Q: The target is the SUKH-3 immunity protein of an Actinoplanes toxin-antitoxin system: MSRHRNWDFAEQLLKVMFPGSTGLTIGGLAPTPHDIWRPFDIEEREDDEVLADLMAECSHLTGPVVVVNDASYTLEYGPHFVDAGRLQEFAESFAADFGSAFISGSMLFVAPATGDIVAADDENLIAHIKGRPAFTLSPHYVEVLDSGPGGPHS

The starting antibody Fv, numbered sequentially along each chain, is: VH: QVQLQQSGPGLVKPSQTLSLTCGISGDSITASLILWNWLRQSPSRGLEWLGRTYYDGRWRNDYAVSMKSRITINPDTSRNQFSLQLNSVTPEDTAVYYCARASSVWWFTSRNYFDVWGRGTLVTVSS VL: QSVLTQPPSASGTPGQRVTISCSGSSSKSNRYFINWYQQVPGKPPKLLIYYNIKRASGVSDRFSGSKSGTSASLAISGLQSEDEADYYCEASGGSRRHAVFGGGTKLTVL

A: Every structure and binding effect here is computed rather than measured.

Q: What do VH D56E, V105P and T109V do?

A: They underperform in silico, so the start remains the working design. VH V105 rests against target Y73, which proline only grazes. The other two positions make little contact before or after, so lost packing is a plausible cause.

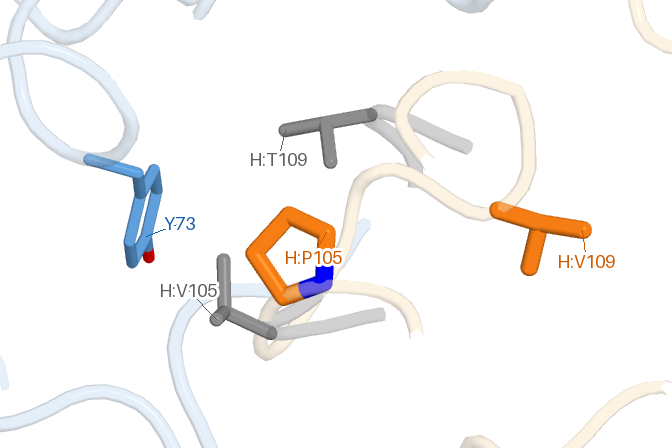
VH T109V and V105P near target Y73, with the old binder overlaid on the new pose (old side chains gray, new orange, target blue). In every panel, a dashed line is a polar contact in that particular model; the discussion ignores those that don't recur across predictions.

Q: And VL R31E, K54Y and R97H?

A: This step ranks far worse. The original residues form salt bridges with target D47, E76 and E123, respectively. The variant has no reliable pose, but stripping positive charge from this acidic interface probably hurts.

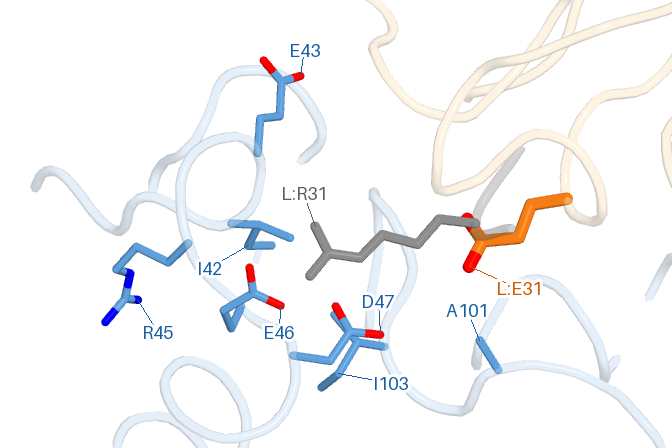
VL R31E with target I42, R45, E46 and D47.

Q: What about VH F108L and R111Y with VL K28H?

A: The modelled interaction gets much weaker. Beforehand, VH F108 lies against target S106, A120 and D121, while VH R111 and VL K28 pair with target D70 and E46. The new placement is uncertain; losing the ring or either charge could matter.

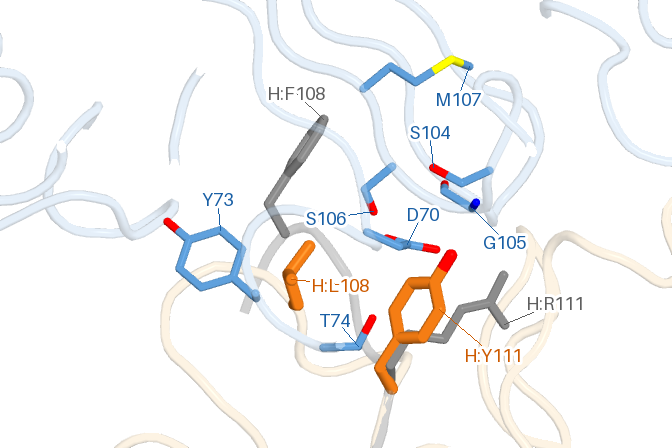
VH F108L and R111Y overlaid on the earlier pose, near target D70, T74 and S106.

Q: How do VH R58S, T109R and S110Y fare?

A: They rank far worse. VH S110 trades its hydrogen bond to target D122 for tyrosine packing, VH 58 loses target H34, and VH R109 finds no steady partner. The pose shifts, perhaps to accommodate the bulkier side chains.

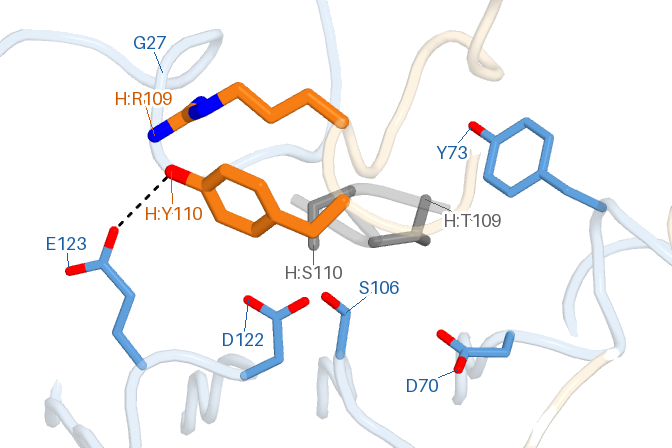
VH S110Y and T109R with target D70, D122 and E123.

Q: What follows from VH D56G and V105I with VL Y51H?

A: The variant underperforms heavily in silico. In the working design, VH V105 and VL Y51 touch the target's helical Y73 and T74, while VH D56 has no lasting contact. Without a dependable new pose, the contacts cannot explain the drop.

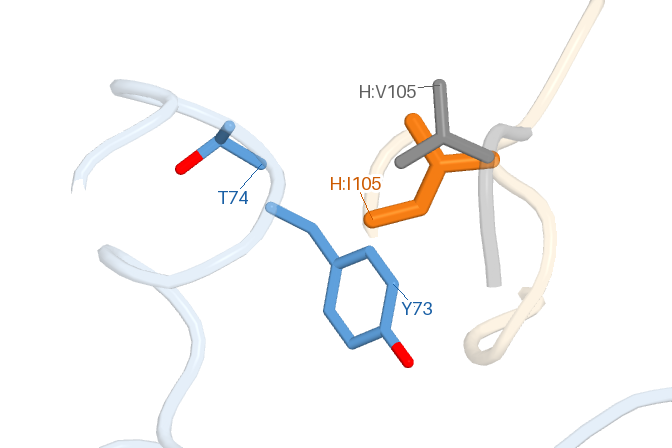
VH V105I beside target Y73 and T74.

Q: And VL F33S, S95N and R97K?

A: The modelled interaction becomes far weaker. VL F33 covers target D70, T74 and L75, while VL S95 and R97 meet target E43 and E123. Serine probably cannot replace the ring's broad surface, though the variant's pose is unresolved.

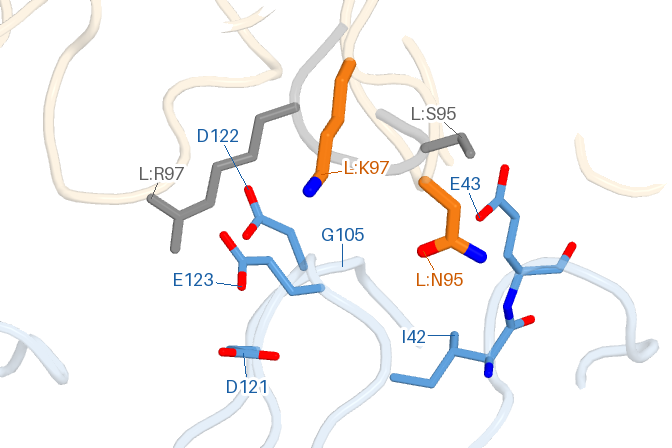
VL R97K and S95N near target E43, D122 and E123.

Q: What happens with VH F108M plus VL S27H and F33Y?

A: This step ranks worse. VL H27 and Y33 gain hydrogen bonds to target E46 and T74, but methionine keeps none of VH F108's packing. VL K28 also loses its salt bridge to target E46, and VL K54 its packing against target E76. These losses seem to outweigh the gains.

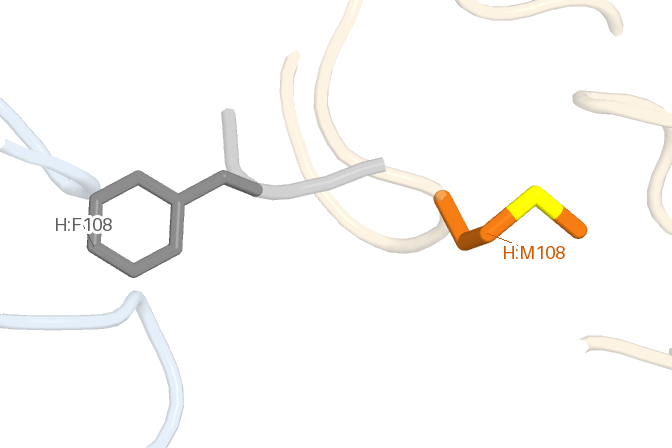
VH F108M, with the old binder overlaid on the new pose.

Q: How about VH R111S with VL R31L and G94F?

A: They underperform by a wide margin in silico. The arginines that pair with target D70 and D47 disappear, and a bulky ring replaces a glycine that had no steady contact. Charge loss is a likely contributor, but no trustworthy pose confirms it.

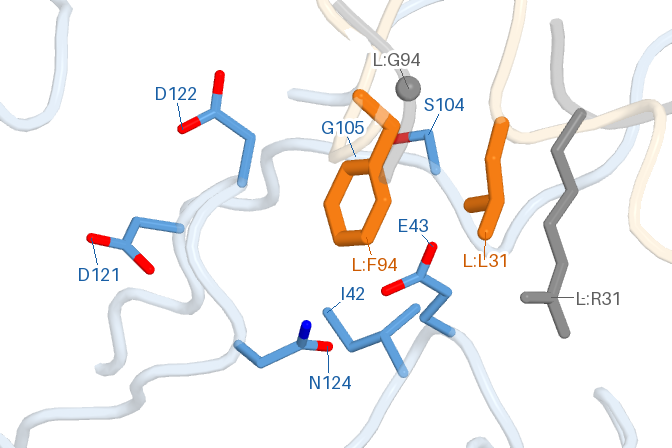
VL R31L and G94F with target I42, E43 and D122.

Q: What do VH W107D and N112P with VL R97K give?

A: The variant outperforms the start in silico and becomes the working design. VH 107 exchanges packing against target T25 and I26 for a hydrogen bond to the target's G27 backbone. VL K97 keeps the salt bridge to target E123, and VH 112 still has no steady contact.

The pose shifts, bringing VL I53 onto target L75 and separating VH D62 from the like charge of target E123. This repositioning may be the benefit, though no single edit can be credited.

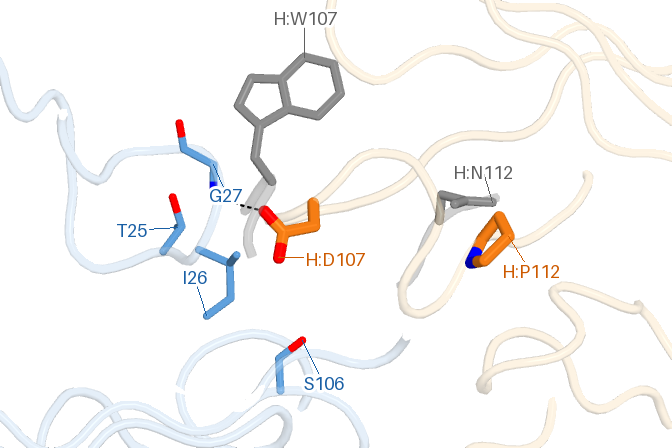
VH W107D and N112P with target T25, I26 and G27.

Q: And VH I34S, W106S and R111K?

A: The ranking is about level, so these edits are not kept. VH W106 spans target T25, V68, N69, D70, Y73 and S106, whereas serine reaches only Y73. However, VH F108 picks up target V68, N69 and Y73, possibly compensating. VH K111 preserves the salt bridge to target D70 but loses T74, and VH 34 stays off the interface.

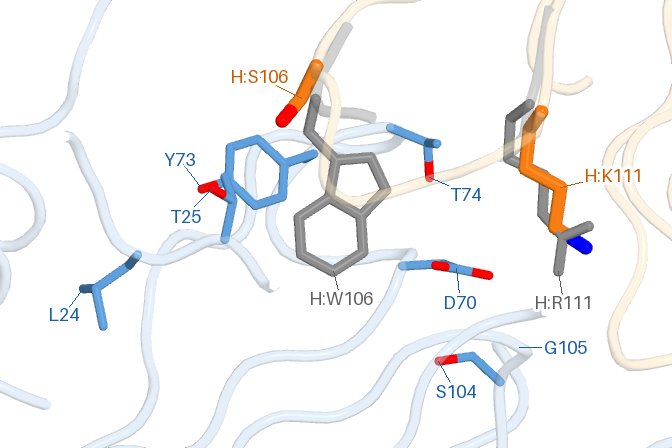
VH W106S and R111K with target T25, D70, Y73 and T74.

Q: What comes of VL Y51T, I53L and S95Y?

A: The modelled interaction gets much weaker. VL T51 still touches target T74, but VL L53 loses target L75. VL Y95 stays against target E43 without serine's hydrogen bonds to E43 and the D122 backbone. VL F33 and K54 also lose some packing, suggesting a poorer overall fit.

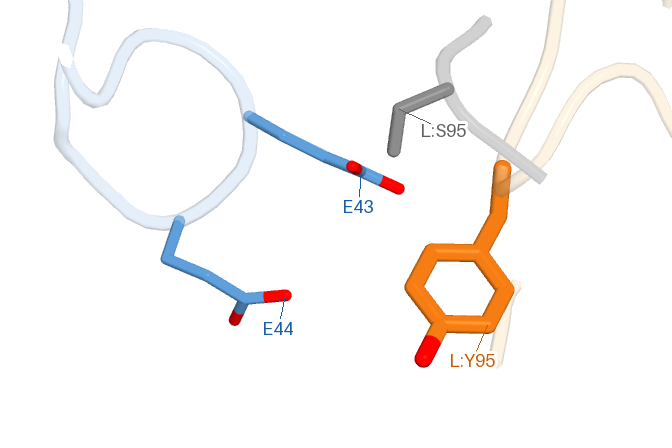
VL S95Y near target E43 and E44, with the old binder overlaid on the new pose.

Q: How about VH W106S with VL N30S and Y32F?

A: This step ranks better and becomes the working design. VH S106 again holds only target Y73, while VH F108 gains target T25, V68 and N69, perhaps using room the tryptophan vacates. VL 30 only brushes the target before and after, and VL 32 has no steady contact. Since VH W106S also appears in a level step, the accompanying edits seem to matter.

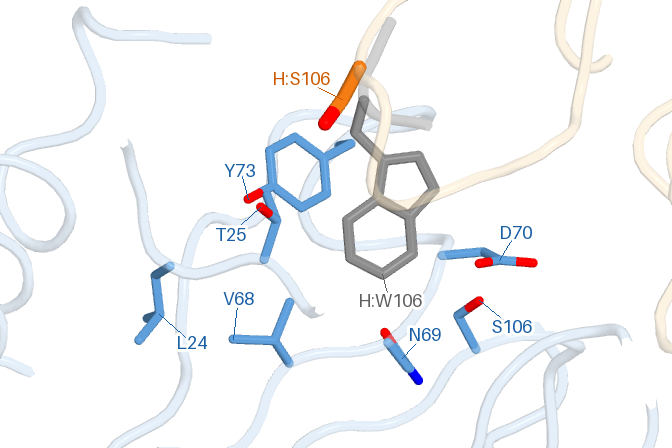
VH W106S with target T25, V68, N69 and Y73.

Q: What do VH D107V with VL F33Y and S95Q do?

A: They rank far worse. VL Y33 adds hydrogen bonds to target T74 and the A71 backbone, and VL Q95 adds one to target E44, while VH 107 loses its faint touch on target T25. As in the earlier VL F33Y step, VL K28 loses its bridge to target E46 and VL K54 its packing against E76. The added hydroxyl may unsettle these contacts, though neither step isolates it.

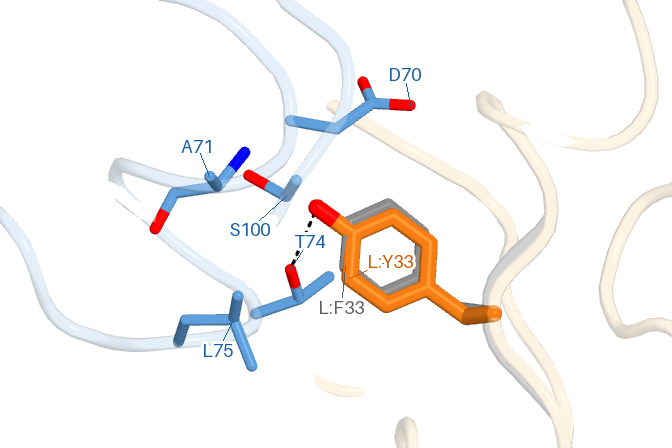
VL F33Y with target D70, A71, T74 and L75.

Q: And VH S106N and F108M with VL R31S?

A: In silico, this variant underperforms severely. VH S106 sits against target Y73, VH F108 nestles among target V68, Y73, M107 and L108, and VL R31 pairs with target D47. The variant cannot be placed reliably, but losing the ring or the charge could explain the result.

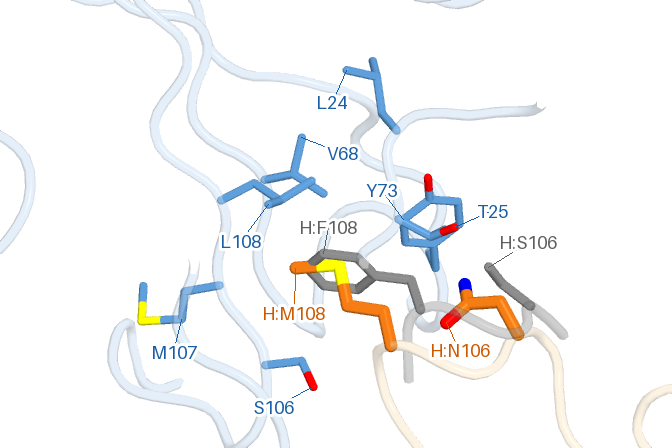
VH F108M and S106N with target V68, Y73, M107 and L108.

Q: What about VL S30F, R31F and Y51F?

A: The modelled interaction is far weaker. Beforehand, VL S30 skims target D47 and A101, and VL Y51 touches target T74. Phenylalanine cannot reproduce VL R31's salt bridge to target D47 or its hydrogen bonds to the I42 and R45 backbone. That is a likely cost, though the new pose is uncertain.

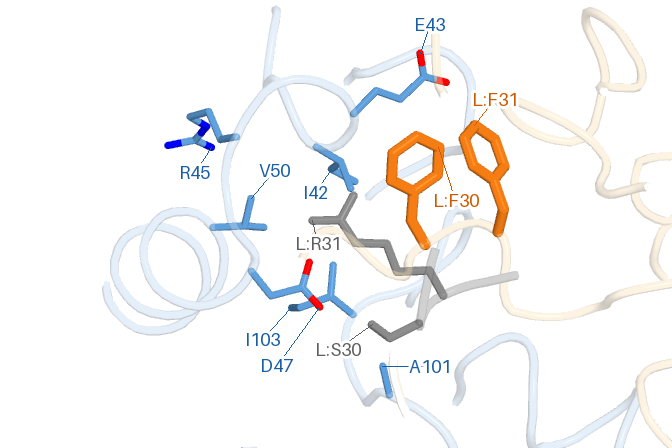
VL R31F and S30F with target I42, R45, D47 and A101.

Q: Which design ranks best overall?

A: The one carrying VH W106S, W107D and N112P with VL N30S, Y32F and R97K. It outperforms the start in silico and has a confidently predicted interface: VH: QVQLQQSGPGLVKPSQTLSLTCGISGDSITASLILWNWLRQSPSRGLEWLGRTYYDGRWRNDYAVSMKSRITINPDTSRNQFSLQLNSVTPEDTAVYYCARASSVSDFTSRPYFDVWGRGTLVTVSS VL: QSVLTQPPSASGTPGQRVTISCSGSSSKSSRFFINWYQQVPGKPPKLLIYYNIKRASGVSDRFSGSKSGTSASLAISGLQSEDEADYYCEASGGSRKHAVFGGGTKLTVL

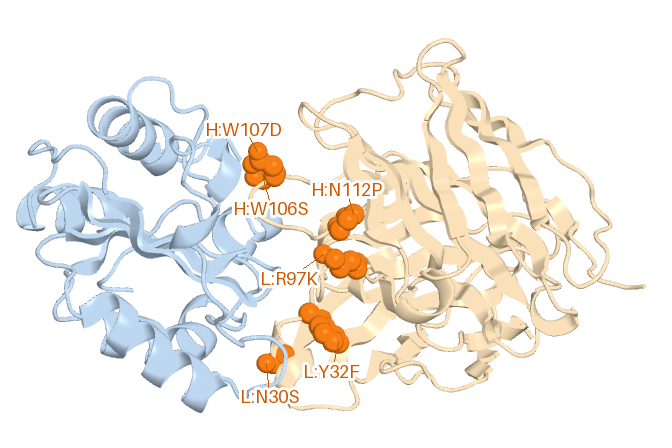
The final complex, with the target pale blue, the binder pale orange and the changed side chains as orange spheres.

Q: What does this target want from a binder?

A: The predictions favor positive side chains facing its acidic residues: VL K28, R31, K54, R96 and K97 opposite target E46, D47, E76, D122 and E123, respectively, and VH R111 opposite target D70. They also favor an aromatic ring at VH 108 against target V68, M107 and L108, with a small neighbor at VH 106. Hydrophobic or aromatic VH V105 and VL F33, Y51 and I53 cover the target's helical Y73 to L75, while small hydroxyl-bearing VH T109 and S110 hydrogen-bond to target D70 and D122.

Because the edits come in groups, these preferences are inferences. The predictions argue against replacing VL R31 or VH F108, putting tyrosine at VL 33, or gaining hydrogen bonds at the expense of established salt bridges and packing.